# A nanobody against a Vibrio phage baseplate protein

The target was a baseplate protein from a Vibrio phage, and the binder was a single-domain antibody of 116 residues. Both are numbered sequentially along the chains shown, with no antibody numbering scheme.

Target sequence: MIGVDPDTGRMLKGLSLALSQASRALATPLGTKEKDRNYGSQVPDTLGEPASPHGRMILINRIFRTFRNPNNGLQQLKAKKVTALIVGTGYHTSVKVEYKGSEYEVQV

Starting nanobody: QVQLQESGGGLVQAGGSLRLSCAASGNTGSIDFMGWYRQAPGKEREFVAGIFSRLKAYADSVKGRFTISRDNAKNTVYLQMNSLKPEDTAVYYCAAYSLRLDRDYWGQGTQVTVSS

A model of the two together, with the target as the first chain:
Amino acid sequence: MIGVDPDTGRMLKGLSLALSQASRALATPLGTKEKDRNYGSQVPDTLGEPASPHGRMILINRIFRTFRNPNNGLQQLKAKKVTALIVGTGYHTSVKVEYKGSEYEVQV
Amino acid sequence: QVQLQESGGGLVQAGGSLRLSCAASGNTGSIDFMGWYRQAPGKEREFVAGIFSRLKAYADSVKGRFTISRDNAKNTVYLQMNSLKPEDTAVYYCAAYSLRLDRDYWGQGTQVTVSS
Repeated sequence: MIGVDPDTGRMLKGLSLALSQASRALATPLGTKEKDRNYGSQVPDTLGEPASPHGRMILINRIFRTFRNPNNGLQQLKAKKVTALIVGTGYHTSVKVEYKGSEYEVQV
Repeated sequence: QVQLQESGGGLVQAGGSLRLSCAASGNTGSIDFMGWYRQAPGKEREFVAGIFSRLKAYADSVKGRFTISRDNAKNTVYLQMNSLKPEDTAVYYCAAYSLRLDRDYWGQGTQVTVSS
């Protein structure tokens, strides 16, 4: 059953859930979740300031830490590489992630 | 129920471009993810690109060449495919997923053929 394989349906659910969890963790400032103050990221703090070479280095590190923070529940998404380019006063940021043996480019 | 309708497939020379569209209708307020999968003859269906919330994700094989976008007012996602290669030849399926309903939806597929 090629076109409607149930395993394809499970993959769609699995990837969508993992990306949803990543989106929430990246957008949630650390210390602001009432019942889990170790949940979230320091990424919003960095994005609140104009882009700079120093800020770029900090942003890359904070994105890696977000994926590696066990309290964020992102263990199925292995962050392999983070790229952040300064564009005007902001950043264009992407993360190469591995999910169940395959690699994906995630634009943050 | 959600219905997905693809359009924009066709035949194109290598190096060329195509733009696929997927219009969603029905109970679309429950959809969290929309994106594209493709299936070449004799191969398993594979993820191409998708949009969820604030993130866009791309298979590594298409990054830099394909761009996904969404028009929320029309409940439509687009896949701009540039620098097409014969390896991109496949049936492209629009897919949607509702986390709340734990339900996936699929279009009928549109053929993309890239000739050398």

The starting design lay against two parts of the target. Its Phe33, Phe52, Tyr97 and Leu99 covered a helical face running from target Leu12 to Ser20, helped by framework residues around target Thr8 and Leu12. Its Lys56, Tyr58 and Asp60 made backbone hydrogen bonds to Gln107, Glu105 and Glu103 of a target strand. The binder's Phe47 and Leu55 touched both helix and strand.

Nothing was measured in a laboratory: every structure and every outcome described here was computed. Each mutant was made from the best design so far and compared with it.

## CDR1 and CDR3 on the helix

The first mutant carried p.Leu99Trp, in CDR3, where the leucine had rested against target Leu17. The computed effect on binding was flat, and the edit was not kept. Tryptophan preserved the Leu17 contact and also reached target Arg24. The site apparently had room for a large ring but offered little reward for it.

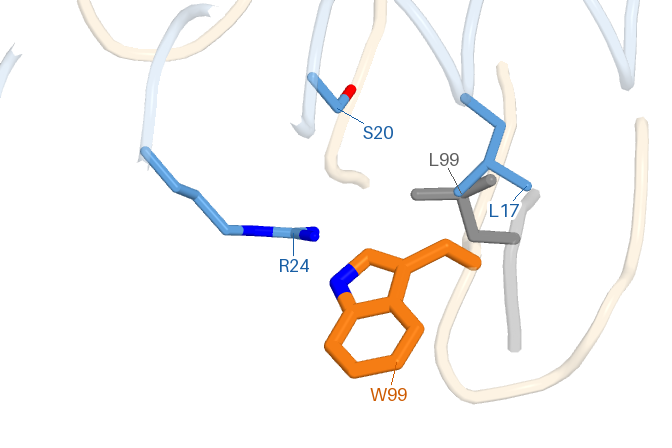
The p.Leu99Trp edit near target Leu17, Ser20 and Arg24, with the old side chain in gray, the new one in orange and target residues in blue. Here and below, any dashes link polar atoms that lie close in one sampled model; the description keeps to bonds found in a majority of the models.

In CDR1, p.Phe33Leu replaced a ring that had packed against target Leu12 and Ser16. The modelled interface was plausibly more stable afterwards, and this mutant became the best design so far. Leu33 retained only the Ser16 contact, but the binder's Ala57 now met target Leu19, and its Leu99 met target Ser16. A smaller hydrophobic side chain may have let its neighbours settle closer to the helix.

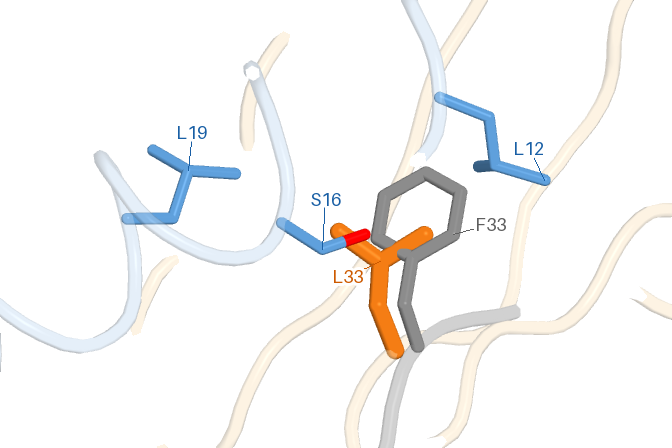
The p.Phe33Leu edit with target Leu12, Ser16 and Leu19.

The edit p.Leu99Gln put an amide in place of the leucine, which now touched target Ser16 and Leu17. It rendered the binder less potent in the prediction and was dropped. Glutamine stayed on Leu17 and formed a hydrogen bond to target Ser20, but left Ser16, while the binder's Tyr37 and Trp106 came off target Thr8. A polar group gives up water to make such a bond, and the exchange probably did not repay the lost packing.

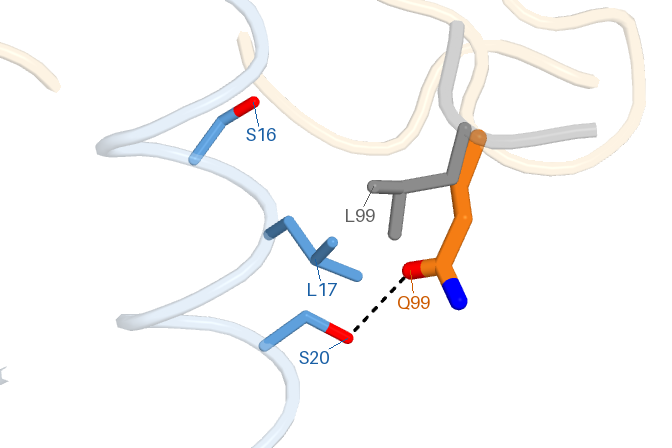
The p.Leu99Gln edit with target Ser16, Leu17 and Ser20.

## CDR2 along the helix and strand

The CDR2 edit p.Leu55Ile changed a residue nestled among target Leu19, Ala22, Ser23, Val106 and Val108. Introduced into the best design so far, it produced a large loss in predicted binding. Isoleucine touched only Ser23, and the salt bridge from binder Lys63 to target Glu105 disappeared. The two isomers are similarly hydrophobic, so shape was the likely cause: leucine branches farther from the backbone and could spread its methyl groups between helix and strand. Leu55 stayed.

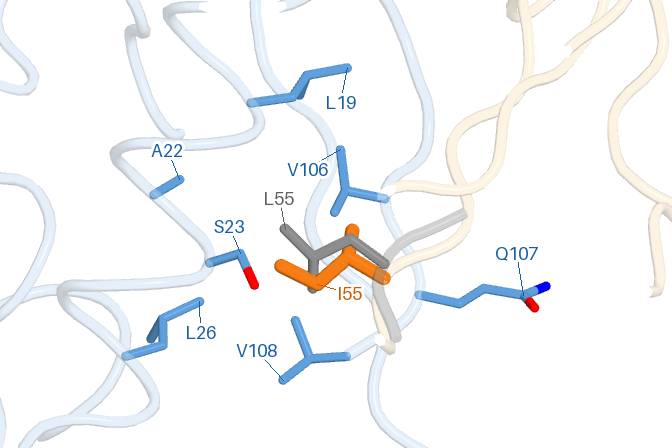
The p.Leu55Ile edit among target Leu19, Ala22, Ser23, Val106 and Val108.

Next came p.Tyr58Lys. The tyrosine had bonded through its backbone to target Glu105 and packed against target Gln107. The mutant was predicted to be probably looser than the best design so far and was set aside. The backbone bond survived, but the Gln107 packing did not, and lysine formed no salt bridge with the nearby glutamate. A flexible charged chain seemed a poor substitute for a broad ring lying over the strand.

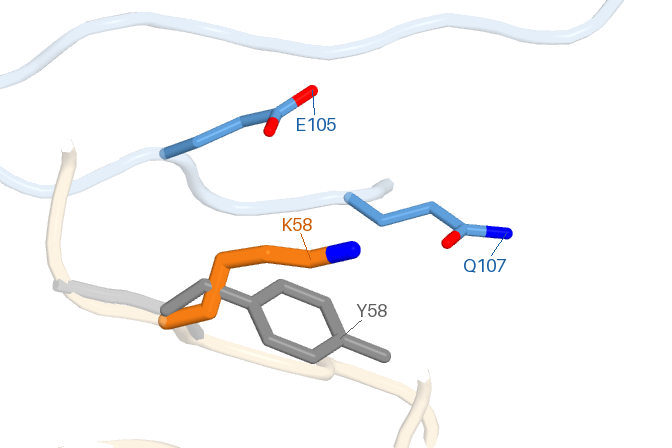
The p.Tyr58Lys edit beside target Glu105 and Gln107.

The edit p.Lys56Thr altered a residue whose contact had been a backbone hydrogen bond to target Gln107. Taken alone, the variant was expected to bind less tightly, and lysine was retained. Threonine kept the backbone bond and even added another hydrogen bond to Gln107, so the contacts did not explain the decline.

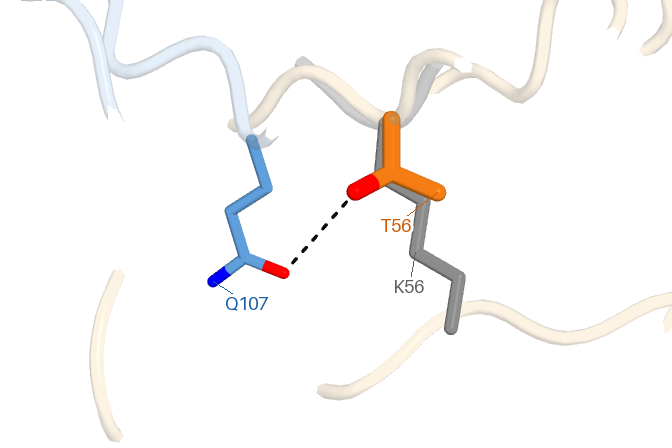
The p.Lys56Thr edit beside target Gln107.

## Position 97 on the helix

In CDR3, p.Tyr97Ile removed a ring that had spanned target Leu12, Lys13 and Ser16. The computed outcome was negative for binding, and the edit was discarded. Isoleucine reached only Ser16. The binder gained contacts from Arg54 to target Ala27 and from Asp104 to target Lys13, but its Tyr37, Arg45 and Trp106 all lost target Thr8. The shorter side chain probably could not cover the same stretch of helix.

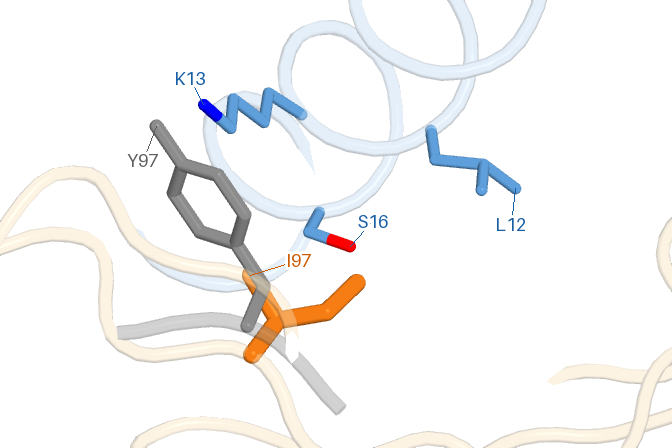
The p.Tyr97Ile edit with target Leu12, Lys13 and Ser16.

The edit p.Tyr97Trp placed a larger ring at that same site over target Leu12, Lys13 and Ser16. The predicted interface was plausibly less stable, so tyrosine remained. Tryptophan touched only Lys13. Although binder Phe52 gained target Ser16, binder Leu99 lost it, and the framework's Tyr37 and Arg45 left target Thr8. With both a smaller and a larger replacement faring worse, the site appeared to suit the particular dimensions of tyrosine.

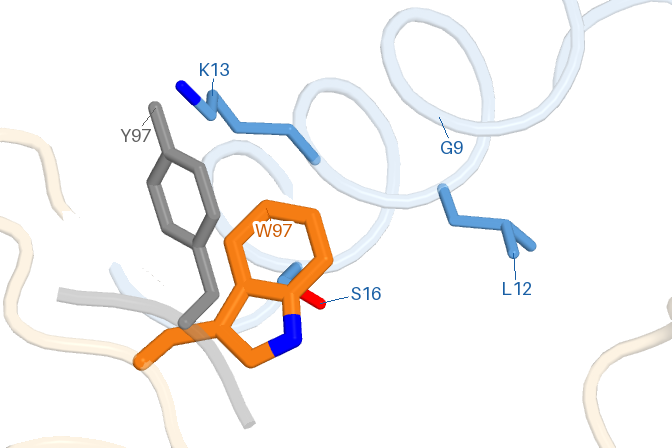
The p.Tyr97Trp edit with target Gly9, Leu12, Lys13 and Ser16.

## Positions 57 and 58 at the strand

With p.His as the incoming residue, the edit p.Tyr58His revisited the tyrosine that bonded to target Glu105 and lay against Gln107. It left the binder less potent in the model and was not carried forward. Histidine, like lysine, kept the backbone bond and lost the Gln107 packing. The binder's Asp60 also came close to the like-charged target Glu105, and its Tyr37 and Leu99 lost contacts with target Thr8 and Ser16. Both replacements suggested that tyrosine's side chain contributed something beyond the backbone pairing.

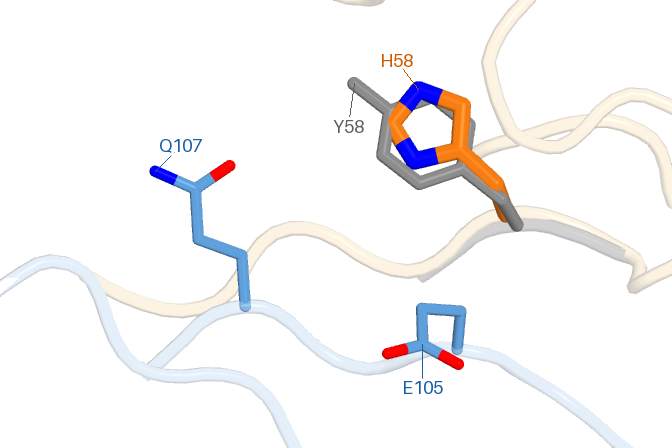
The p.Tyr58His edit beside target Glu105 and Gln107.

The neighbouring CDR2 edit p.Ala57Val enlarged a residue that had touched only target Leu19. Introduced into the best design so far, it produced a gain in predicted binding and was adopted alongside Leu33. Valine kept Leu19 and added target Tyr104 and Val106, while binder Leu33 regained target Leu12. The two extra methyl groups probably filled a small hydrophobic hollow between helix and strand. Valine's preference for extended backbones may also have helped.

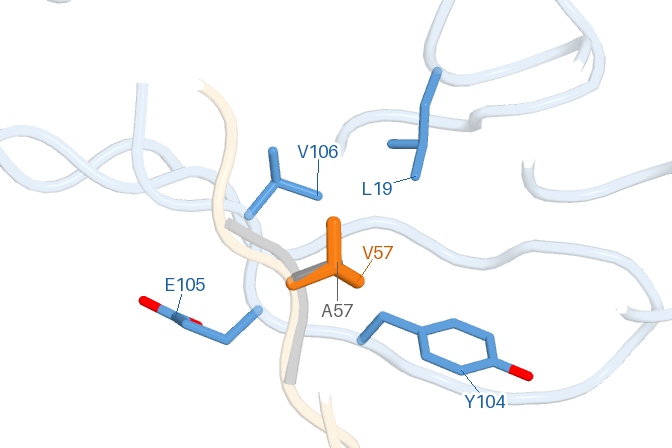
The p.Ala57Val edit with target Leu19, Tyr104 and Val106.

One mutant combined p.Val57Ile with p.Leu99Tyr. The valine had contacted target Leu19, Tyr104 and Val106, and the leucine target Ser16 and Leu17. The pair was flagged as probably far looser in the prediction, and neither edit was kept. Ile57 lost Val106, whereas Tyr99 retained its packing and hydrogen-bonded to the target backbone at Lys13, Ser16 and Leu17. Elsewhere, binder Phe47 left target Leu15, Phe52 left target Leu19, and Asp60 lost its backbone bond to target Glu103. Crowding at position 57 could have pried the strands apart, but the two edits could not be judged separately.

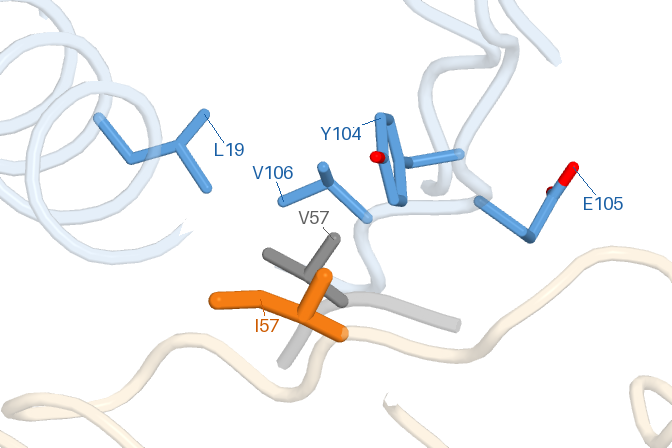
The p.Val57Ile edit with target Leu19, Tyr104 and Val106.

The single edit p.Val57His brought a polar ring to the valine's place among target Leu19, Tyr104 and Val106. This variant was expected to bind far less tightly than the best design so far and was rejected. No reliable bound arrangement emerged, so its contacts could not be read. Histidine was presumably too bulky or too polar for the hollow.

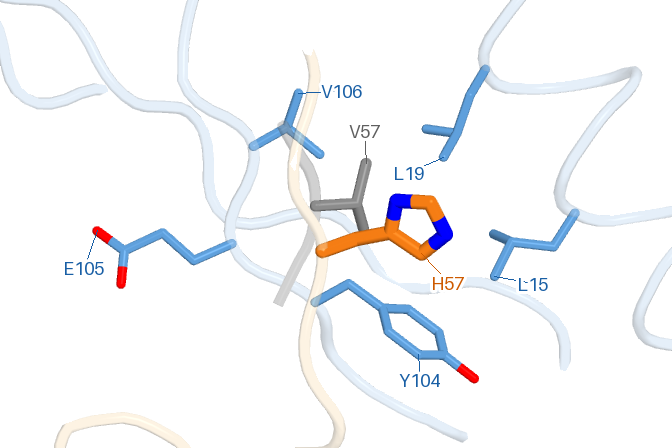
The p.Val57His edit near target Leu15, Leu19, Tyr104 and Val106.

## Position 52 on the helix

The edits p.Phe52Tyr and p.Leu99Lys were made together. The CDR2 phenylalanine had covered target Ser16, Leu19, Ser20 and Ser23, and the leucine had touched target Ser16 and Leu17. Their combined effect was computed to be negative for binding, and both were dropped. Tyr52 hydrogen-bonded to Ser20 and stayed on Leu19 but lost Ser16 and Ser23, while Lys99 only grazed Ser20. Reduced packing at either position could have been responsible.

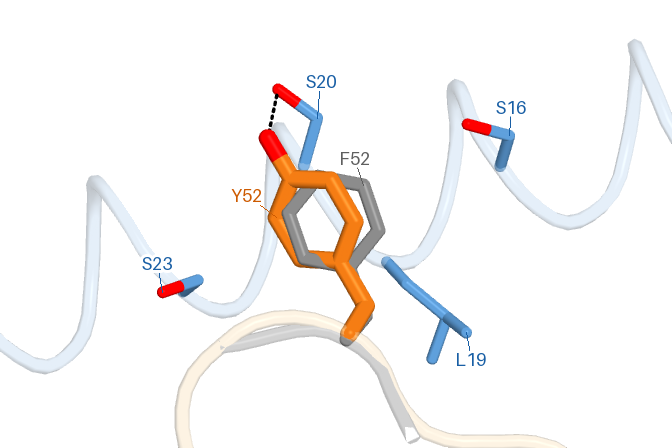
The p.Phe52Tyr edit with target Ser16, Leu19, Ser20 and Ser23.

Another mutant paired p.Gly29Ser with p.Phe52Thr. The CDR1 glycine had made no lasting contact with the target, while the phenylalanine lay across target Ser16, Leu19, Ser20 and Ser23. The modelled interface was plausibly more stable, and this became the best design so far.

Ser29 likewise made no lasting contact, and Thr52 packed against and hydrogen-bonded to target Ser23. The whole binder shifted. Its Asp32 formed a salt bridge with target Arg24, its Tyr37 a hydrogen bond with target Ser16, and its Glu44 a hydrogen bond with target Thr8. In exchange, its Leu33, Tyr37 and Leu55 stopped packing against target Leu12, Thr8 and Leu19, respectively. Removing the ring may have allowed this new seating, but serine could also have shaped CDR1, so the credit belonged to the pair.

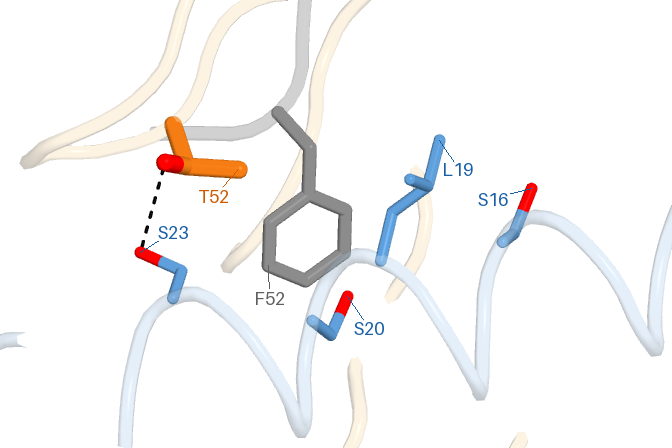
The p.Phe52Thr edit with target Ser16, Leu19, Ser20 and Ser23.

## The CDR3 rim

The edit p.Arg103Asp reversed the charge of a binder residue that had only brushed target Lys13. It rendered the binder neither more nor less potent in the prediction and was not adopted. Aspartate remained just as marginal to Lys13, and binder Arg54 lost a contact with target Leu26. The opposite charges were probably too loosely associated to matter.

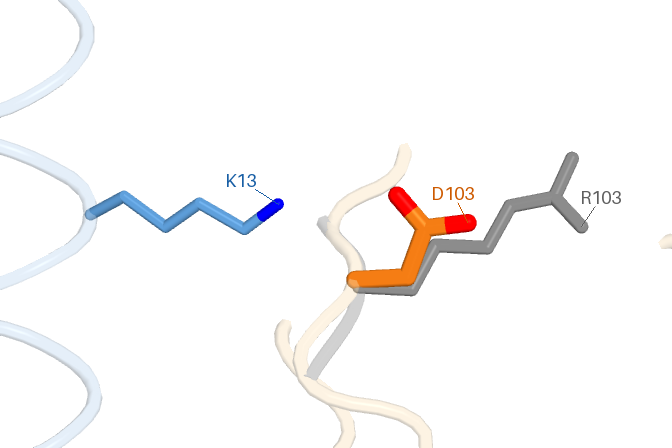
The p.Arg103Asp edit near target Lys13.

The edit p.Arg103Gln made the same arginine, at the fringe of target Lys13, neutral. Introduced into the best design so far, it produced no net change in predicted binding, and arginine stayed. Glutamine also made only glancing contact. Positive, negative and neutral side chains performed about equally, as would suit a position largely exposed to water.

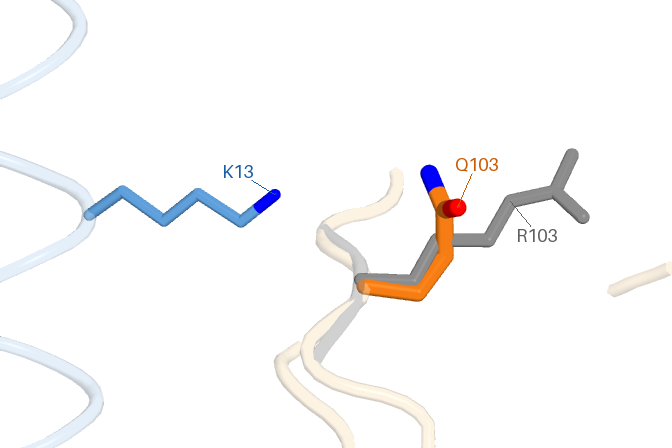
The p.Arg103Gln edit near target Lys13.

## The groove between helix and strand

The edits p.Leu55Glu and p.Val57Leu were combined in CDR2. The leucine had packed against target Ala22, Ser23, Val106 and Val108, and the valine against target Leu19 and Val106. The mutant was predicted to be probably far looser and was discarded. It yielded no dependable bound structure. Burying a carboxylate among nonpolar groups and overfilling the neighbouring hollow were both plausible causes, and this mutant could not distinguish them.

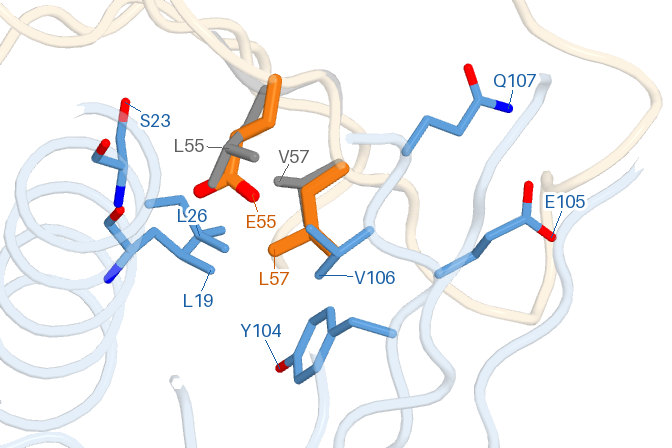
The p.Leu55Glu and p.Val57Leu variant laid onto the earlier design's pose, with target Leu19, Ser23, Tyr104 and Val106.

## The complete interface

The best design overall carried p.Gly29Ser, p.Phe33Leu, p.Phe52Thr and p.Ala57Val. Its predicted binding was far better than that of the starting design, and its interface was modelled with confidence.

Final nanobody: QVQLQESGGGLVQAGGSLRLSCAASGNTSSIDLMGWYRQAPGKEREFVAGITSRLKVYADSVKGRFTISRDNAKNTVYLQMNSLKPEDTAVYYCAAYSLRLDRDYWGQGTQVTVSS

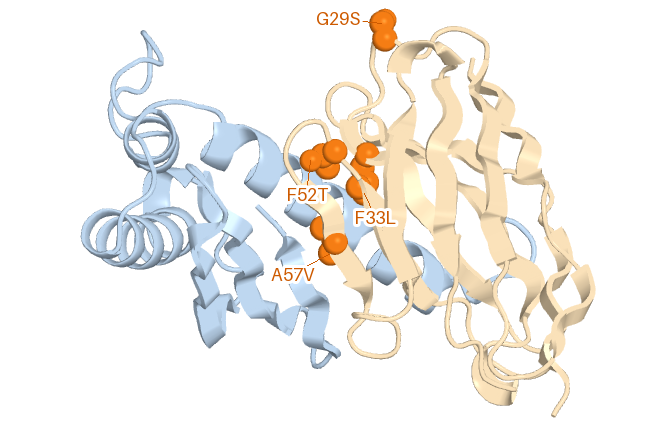
The whole final complex, with the target in pale blue, the binder in pale orange and the side chains that differ from the start as orange spheres.

The predictions favored, above all, a close hydrophobic fit between the target's helix and strand. This meant leucine at binder position 55, against target Ala22, Ser23, Val106 and Val108, and valine at 57, against target Leu19 and Val106. Beside them, the backbone of binder residues 56, 58 and 60 paired with the target strand, with lysine preferred at 56 and tyrosine at 58 covering target Gln107.

On the helix, the predictions favored tyrosine at binder position 97 and leucine over phenylalanine at 33. Position 99 did best with leucine, or about equally with tryptophan. Threonine at 52, together with serine at 29, supported a pose that joined binder Asp32 to target Arg24. Binder position 103 tolerated either charge or none.

The changes to avoid, by these predictions, were isoleucine at 55, replacement of either tyrosine with the residues tried, and trading packing for an extra hydrogen bond, as glutamine did at 99. Every mutant with a side chain larger than valine at 57 also fared far worse, although only histidine was tested alone.